Designing a minibinder for a MarR family transcriptional regulator

The target, a MarR family EPS-associated transcriptional regulator from Betaproteobacteria (possibly a single domain of it): MTPEEQASFRLLRAVQQHPEYSQRELAQAVGLSLGRTNYVLRALIEKGWVKIDRFMQSTEKVNKTAYILTPTGLHHRLMLTRNYINRKKQEYAALESELAVLLAEEGEGARSKPVTGFGGPTQQ

The starting binder, 81 residues long: SISKYLKYFFILKRGMSPDELAIYFKLLIDEYADEYGLSDKEREMLKKIPEEVVKLSEEEILKNPKLKEKIEKIFKFSMEQ

Folding the sequences together gives this model.
């Protein structure tokens, strides 16, 4: 993932998890500057992956802005998550296979020579 | 009181067409079904929920405890990933 793709992924996830967060709160949650967060959010909105919605905050009776994922944005967030998990599973499987080979080689050396099989006597 | 998961569903419902919301919800159901290894039959049963709820008002949903629970379950899973 490029740094921009990583920032986009983290913001898409944060927007879905915290629909009530301001840009400042989103920036804090994903570990980005407010300026970079604004830039990435504008790009996601331009792509049609995020949209802005207004709602009434009942406790203060003030209109608030929510950042929400569109279906397209959710699809991309889920696709990125799946691809990342699949890559990690492949890396883990490869590591598991390497470890199994090394452990078998160590066990083979520790258990002395293999017992030769029985060649059945040829009987006529 | 209304859970944060149901509040988010209502925010989406106000900001999306019924068709968009159904698609969004079905995507979440597919993630849920994949995570918990649900059968194709179970997955299709769950996907009937979005088809129903997008046609209902918020008041109608609030008066249906079983439907509320189903919405909250899927959205809680999604929002806590």
């Amino acid at each position: 993932m490029t740094p921009e793709e990583q920032a986009s992924f983290r913001l898409l996830r944060a927007v879905q998890q915290h629909p009530e967060y301001s840009q400042r709160e989103l920036a804090q949650a994903v570990g980005l500057s407010l300026g970079r967060t604004n830039y990435v959010l504008r790009a996601l909105i331009e792509k049609g992956w995020v949209k802005i919605d207004r709602f009434m905050q009942s406790t203060e009776k003030v209109n608030k802005t929510a950042y929400i994922l569109t279906p397209t944005g959710l699809h991309h967030r889920l696709m990125l998550t799946r691809n990342y998990i699949n890559r990690k599973k492949q890396e883990y499987a490869a590591l598991e296979s390497e470890l199994a080979v090394l452990l078998a080689e160590e066990g083979e050396g520790a258990r002395s020579k293999p017992v030769t099989g029985f060649g059945g006597p040829t009987q006529q | 009181s209304i859970s944060k998961y149901l509040k988010y569903f209502f925010i989406l419902k106000r900001g999306m067409s019924p068709d968009e919301l159904a698609i969004y919800f079905k995507l979440l159901i597919d993630e849920y079904a994949d995570e918990y290894g649900l059968s194709d039959k179970e997955r299709e049963m769950l996907k009937k929920i979005p088809e129903e709820v997008v046609k209902l008002s918020e008041e109608e949903i609030l008066k249906n405890p079983k439907l509320k629970e189903k919405i909250e379950k899927i959205f809680k899973f999604s929002m806590e990933q």

The site on the target combines strand residues (Lys51, Asp53, Ala66, Ile68, Leu69), loop residues (Pro19, Thr70) and helical residues (Gln16, Pro71, Leu74, His75, Arg77, Leu78, Arg82). It offers nonpolar surface mixed with charged side chains. The starting binder meets it with helix 1, the following loop, helix 2 and its C-terminal end.

All structures and binding effects here are computed, and none has been checked by experiment. Each round alters the current lead, meaning the best design so far, and is compared with it. The replaced residues always belong to the binder.

1. What does Gly15→Lys, at the end of helix 1, do to the starting design? Prediction: affinity increases, and this variant becomes the current lead. Glycine offers only a backbone hydrogen bond to the target's Lys51. Lysine keeps that bond, lies against the target's Asp53 and Ile68, and forms a salt bridge with Asp53. A hydrocarbon stem ending in a positive charge seems well suited to a nonpolar residue beside an acidic one, even though binder Leu12 loses its contact with Ile68.

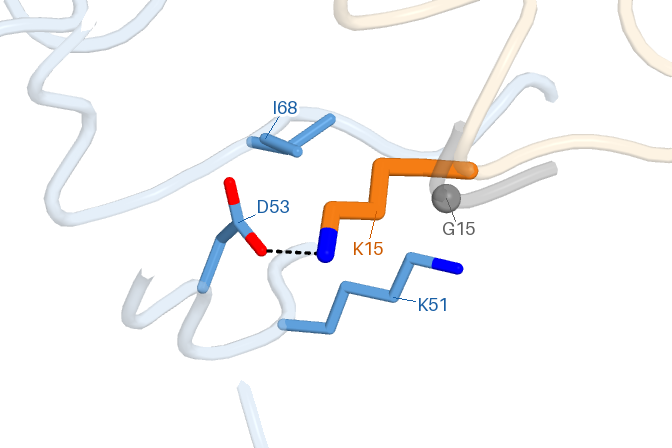
Gly15→Lys beside target Lys51, Asp53 and Ile68, with the old side chain in gray, the new one in orange and target residues in blue. Throughout, dashed lines are the polar contacts of just the one model drawn; a bond that most other predictions lack is treated as absent in the text.

2. How does the design fare with Lys15→Gly in helix 1, together with Tyr24→Phe, Leu28→Pro and Glu31→Gln in helix 2? Prediction: it ranks far lower, and the current lead stays. The model cannot place this variant reliably. In the lead, Lys15 pairs with target Asp53, Tyr24 covers target Leu69, Pro71 and Leu74, Leu28 meets Leu74, and Glu31 pairs with target Arg77. The replacements remove both charges and put a proline inside a helix, where it may distort the backbone, but no single one can be blamed.

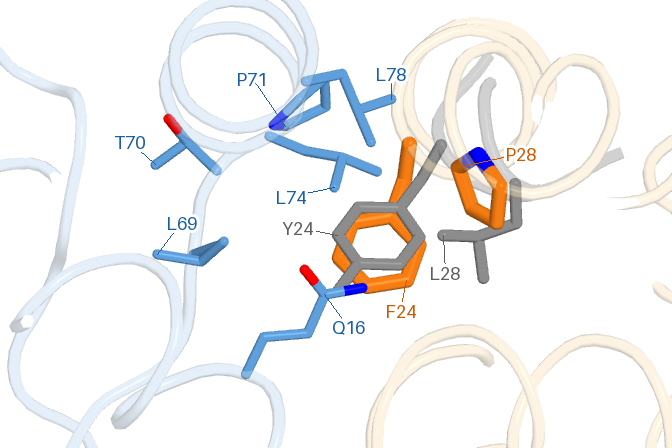
Tyr24→Phe and Leu28→Pro, laid onto the earlier design's pose, with target Gln16, Leu69, Thr70, Pro71, Leu74 and Leu78.

3. What follows from Glu20→Asp, near the start of helix 2? Prediction: affinity is essentially unchanged, so the lead is kept. Glutamate only grazes the target's Pro71, while aspartate rests against it more fully. Both carry a negative charge, and in this design the difference in length appears to matter little.

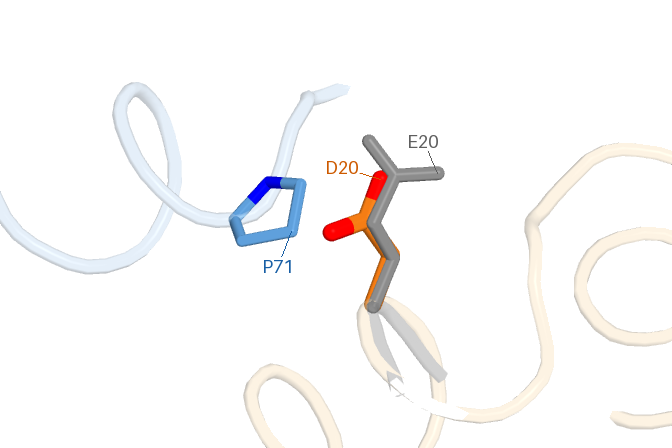
Glu20→Asp next to target Pro71.

4. Does Phe75→Met, in helix 5, make a difference? Prediction: the variant ranks about level with the current lead and is not carried forward. Neither side chain makes a lasting contact with the target, so exchanging one nonpolar residue for another here probably leaves the interface as it is.

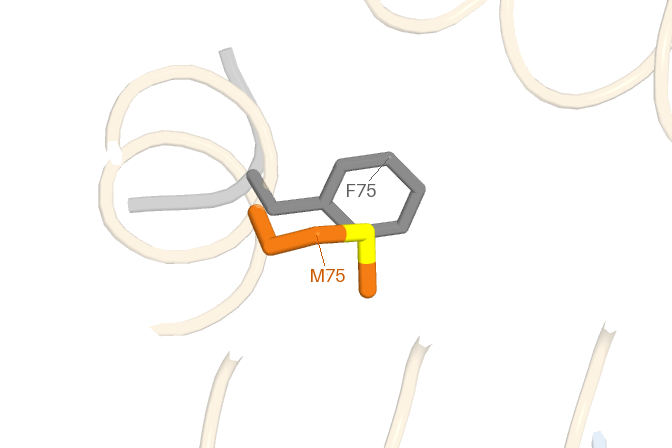
Phe75→Met, with no target residue near enough to be drawn.

5. What comes of combining Ile11→Phe in helix 1, Met16→Leu in the loop, Leu27→Ile in helix 2 and Ser78→Val in helix 5? Prediction: affinity is higher, and all four replacements enter the current lead. Position 11 moves from the target's Asn63 and Thr65 to its Pro19, Ala66 and Ile68, a nonpolar patch that should suit an aromatic ring. Leu16 settles against Ile68, where methionine only brushes the surface. Position 27 keeps target Leu74 and trades His75 for Pro71. Valine gives up the serine's hydrogen bond to target Gln16 and makes only light contact.

Elsewhere, binder Glu20 gains a salt bridge with target Lys51, Ile23 reaches Pro71, and Glu31 switches its salt bridge from target Arg77 to Arg82. The credit belongs to the set, since none of these replacements is made alone.

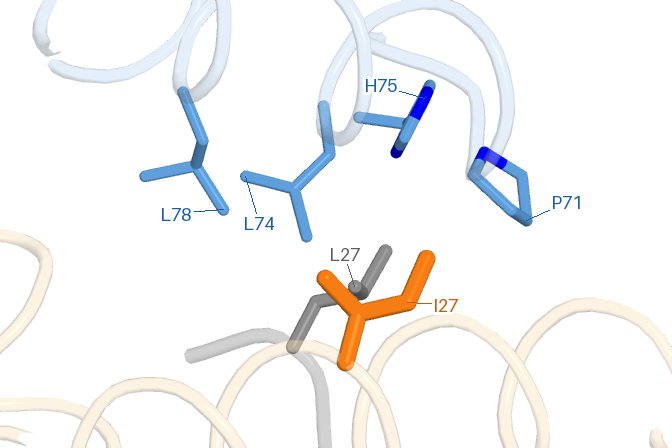
Leu27→Ile among target Pro71, Leu74, His75 and Leu78.

6. Where does Ile23→Ala, in helix 2, leave the design? Prediction: it ranks higher and becomes the current lead. Both side chains touch the target's Pro71, and binder Gln81 loses a backbone hydrogen bond to target Arg13, so the contacts do not explain the gain. Alanine favors a helix more than isoleucine does, and its methyl group may be all that this spot needs.

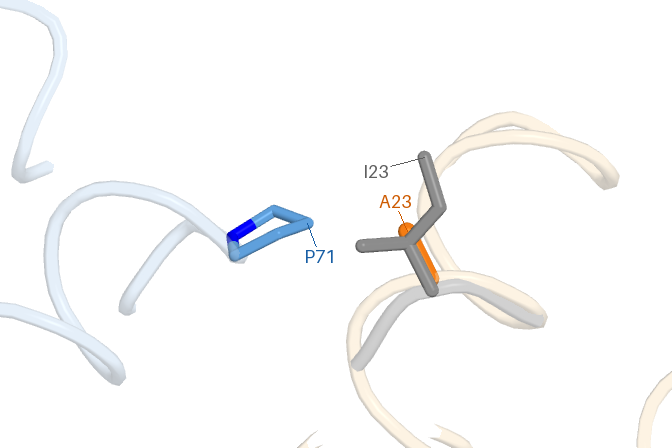
Ile23→Ala facing target Pro71.

7. What is the effect of Leu62→Ile, in helix 4? Prediction: affinity stays about the same, and the lead is retained. Neither residue has a steady partner on the target. They match in size and greasiness, and the binder appears to accept either.

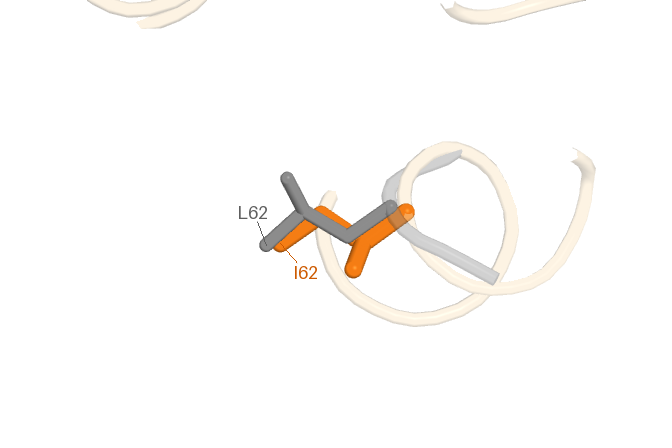
Leu62→Ile, with no target residue within drawing range.

8. How does the design respond to Glu20→Arg, in helix 2? Prediction: affinity decreases sharply, and the replacement is dropped. In the current lead, glutamate forms a salt bridge with the target's Lys51 and leans on Pro71. With arginine, no dependable binding arrangement emerges. A likely reason is that a bulky positive side chain now faces a positive lysine, turning attraction into repulsion.

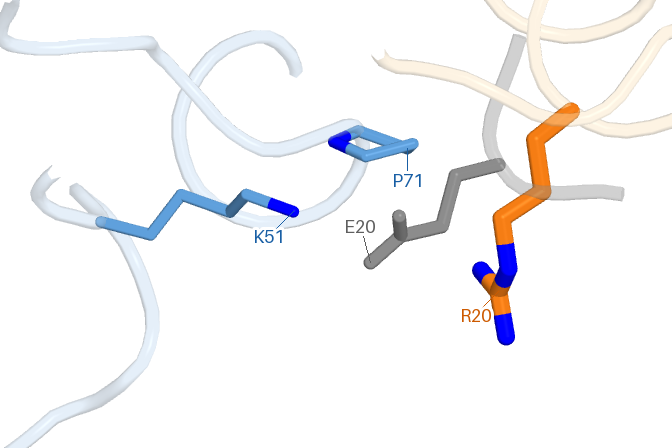
Glu20→Arg near target Lys51 and Pro71.

9. What happens with Leu28→Ala, further along helix 2? Prediction: affinity increases, giving a new current lead. Leucine presses against the target's Leu74, whereas alanine hardly reaches it. Meanwhile binder Ile27 picks up target His75, Val78 makes a backbone hydrogen bond to Arg77, and Met79 comes to rest on Gln16, although Tyr8 loses target Pro19. The smaller side chain may let the binder settle differently, so that gains elsewhere outweigh the local loss.

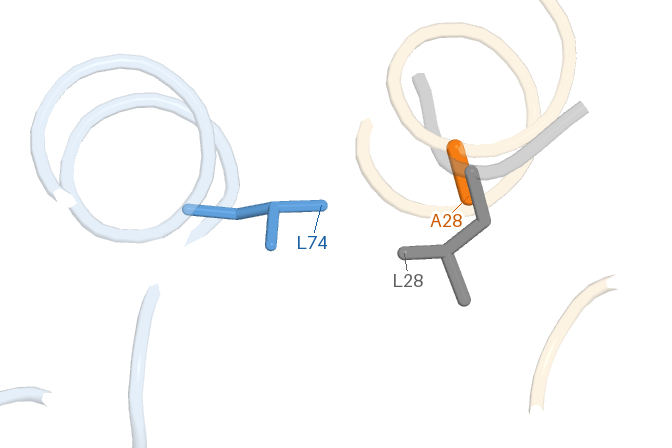
Leu28→Ala opposite target Leu74.

10. How does Lys15→Ser, in helix 1, compare with the current lead? Prediction: it ranks lower and is set aside. Serine still touches the target's Asp53 and Ile68, and it hydrogen bonds to Asp53. However, the salt bridge and the backbone bond to Lys51 are gone, as is binder Met79's contact with target Gln16. Together with round 1, this suggests that the position benefits from lysine's charge and reach.

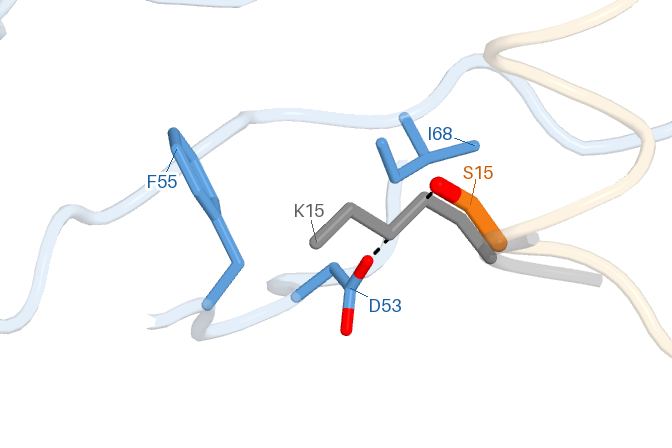
Lys15→Ser with target Asp53, Phe55 and Ile68.

11. What does Gln81→Asn do at the binder's C-terminus? Prediction: affinity is lower, so glutamine stays. Glutamine lies against the target's Leu78. The shorter asparagine gives that up and makes backbone hydrogen bonds to target Arg77 and Thr81, while binder Met79 comes away from Gln16. At an exposed chain end, where water competes for hydrogen bonds, the new bonds may not repay the lost packing.

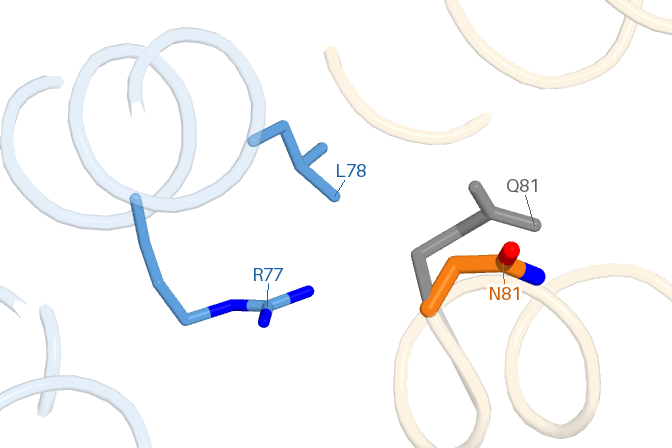
Gln81→Asn beside target Arg77 and Leu78.

12. Does Tyr8→Phe, in helix 1, alter the ranking? Prediction: the variant ranks lower, and the lead keeps its tyrosine. Tyrosine sits against the target's Gln16, but phenylalanine only skims it. Binder Tyr24 also loses target Thr70, and Met79 loses Gln16. The hydroxyl has no evident hydrogen bond to the target, so its value may lie in extra reach toward a polar neighbor.

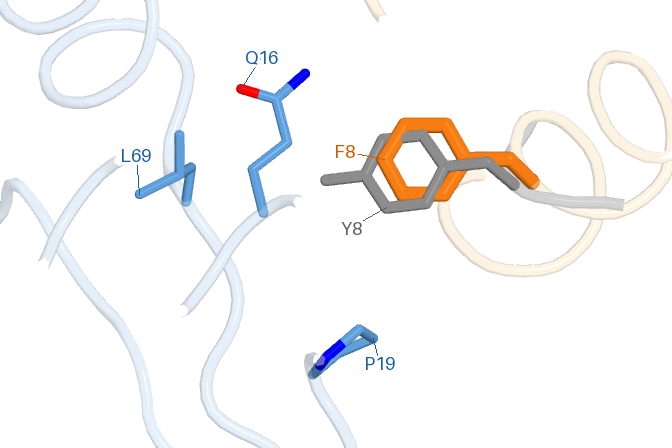
Tyr8→Phe with target Gln16, Pro19 and Leu69.

13. What is the result of Leu16→Trp, in the loop between helices 1 and 2? Prediction: affinity is far lower, and the current lead stands. Leucine meets only the target's Ile68, while tryptophan spreads across Lys51, Ile68, Thr70 and Pro71. New hydrogen bonds appear from binder Tyr24, Met79 and Gln81. Yet binder Glu20 loses both its salt bridge to Lys51 and its contact with Pro71, and Tyr24 leaves Thr70. The large ring seems to crowd out interactions worth more than those it adds.

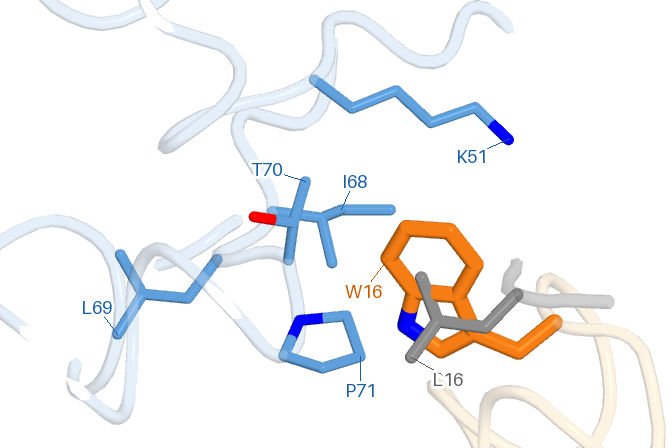
Leu16→Trp among target Lys51, Ile68, Leu69, Thr70 and Pro71.

14. How does Phe11→Tyr, in helix 1, turn out? Prediction: affinity is little changed, and phenylalanine is kept. Tyrosine retains the target's Pro19 and Ile68, exchanges Ala66 for the target's Glu20, and hydrogen bonds to the backbone of Pro19. Binder Tyr8 also regains Pro19. Either ring seems to serve, perhaps because the new bond just offsets the cost of taking a hydroxyl out of water.

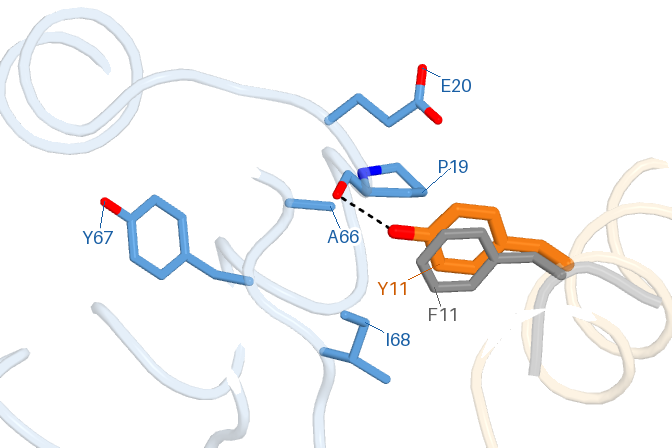
Phe11→Tyr with target Pro19, Glu20, Ala66, Tyr67 and Ile68.

15. What does the loop replacement Leu16→Ile bring? Prediction: affinity decreases, leaving the lead as it is. Leucine fits against the target's Ile68, whereas isoleucine makes only glancing contact with Ile68 and Lys51. A new backbone hydrogen bond from binder Gln81 to target Arg77 does not make up the difference. The two residues are isomers, so shape is the likely issue, with isoleucine branching closer to the backbone.

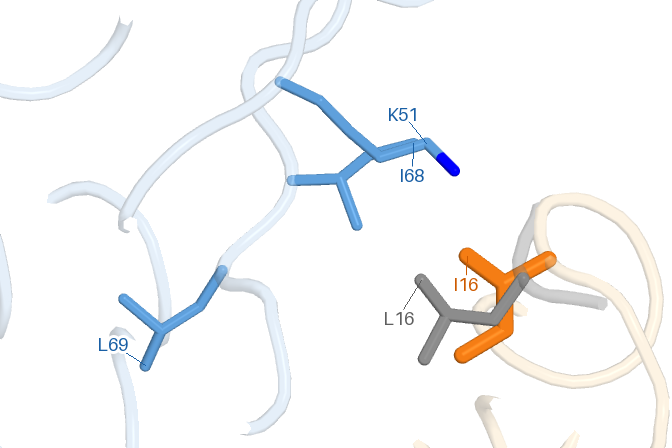
Leu16→Ile near target Lys51, Ile68 and Leu69.

16. Where does Glu20→Thr, in helix 2, rank? Prediction: it ranks lower than the current lead and is not adopted. Threonine keeps the contact with the target's Pro71 but cannot form the salt bridge to Lys51. Binder Leu16 loses target Ile68 and Met79 loses Gln16, while Gln81 gains a backbone bond to Arg77. With aspartate tolerated earlier and arginine far more costly, the pattern points to a preference for negative charge here.

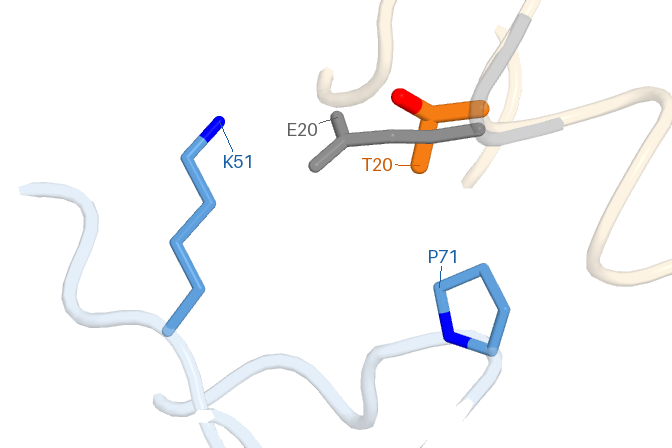
Glu20→Thr with target Lys51 and Pro71.

17. What do Phe11→Ser and Lys15→His in helix 1 do alongside Glu20→Gln and Ala28→Glu in helix 2? Prediction: the variant ranks much lower, and none of them is kept. Its position on the target is too uncertain for contacts to be assigned. It gives up the ring covering target Pro19, Ala66 and Ile68, along with the charged partners of Asp53 and Lys51. It also puts a charge where alanine approaches the target's nonpolar Leu74. Any of these could contribute, and this round cannot separate them.

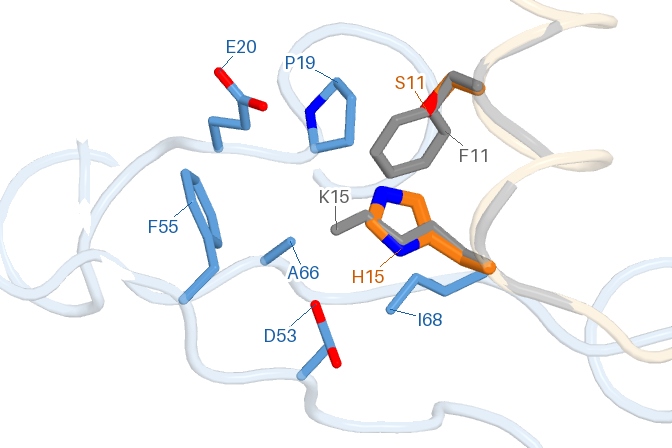
Lys15→His and Phe11→Ser, laid onto the earlier design's pose, with target Pro19, Glu20, Asp53, Phe55, Ala66 and Ile68.

18. What is the outcome of Glu31→Ala, in helix 2? Prediction: affinity holds roughly steady, and glutamate remains. Glutamate rests on the target's Leu78 and forms a salt bridge with Arg82, while alanine only brushes Leu78. That salt bridge seems to add little, perhaps because it is exposed to water or because alanine compensates by steadying the helix.

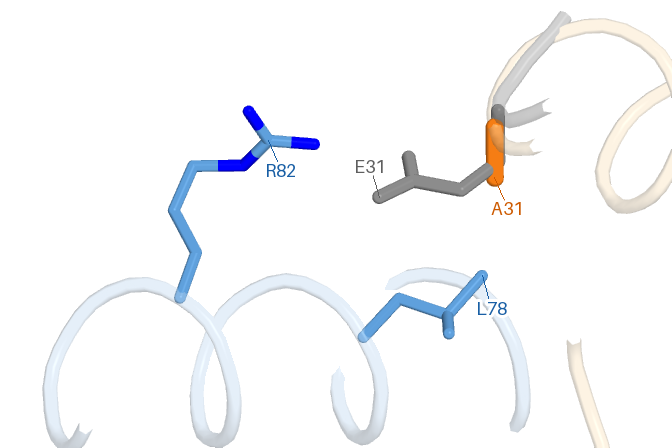
Glu31→Ala next to target Leu78 and Arg82.

The best design overall is the lead from round 9, carrying Ile11→Phe, Gly15→Lys, Met16→Leu, Ile23→Ala, Leu27→Ile, Leu28→Ala and Ser78→Val. Its predicted affinity is far higher than that of the starting binder, and its interface is modelled with confidence.

The final sequence: SISKYLKYFFFLKRKLSPDELAAYFKIAIDEYADEYGLSDKEREMLKKIPEEVVKLSEEEILKNPKLKEKIEKIFKFVMEQ

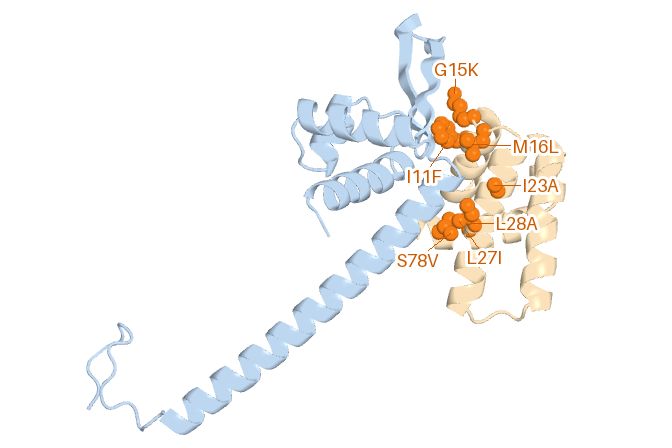
The whole final complex, with the target in pale blue, the binder in pale orange and side chains that differ from the start as orange spheres.

What does this target want from a binder? The predictions favor complementary charges at its strands: lysine at binder position 15 for target Asp53, and an acidic residue at position 20 for target Lys51. Close by, they favor leucine at position 16 against target Ile68, and accept either phenylalanine or tyrosine at position 11 over Pro19 and Ile68.

Along helix 2, binder Tyr24 and Ile27 cover the nonpolar surface around target Pro71 and Leu74, though neither is varied alone, and alanine is favored at positions 23 and 28. Binder Tyr8 is preferred to phenylalanine against target Gln16, and Gln81 to asparagine against target Leu78. Positions 31, 62 and 75 tolerate the single replacements tried.

The predictions argue against a positive or neutral residue at position 20, glycine or serine at 15, and tryptophan or isoleucine at 16. Proline within helix 2 is suspect on chemical grounds, though it is tried only alongside other replacements. Throughout, a side chain that fits its place and leaves its neighbors' key interactions intact tends to rank higher than one that simply touches more of the target.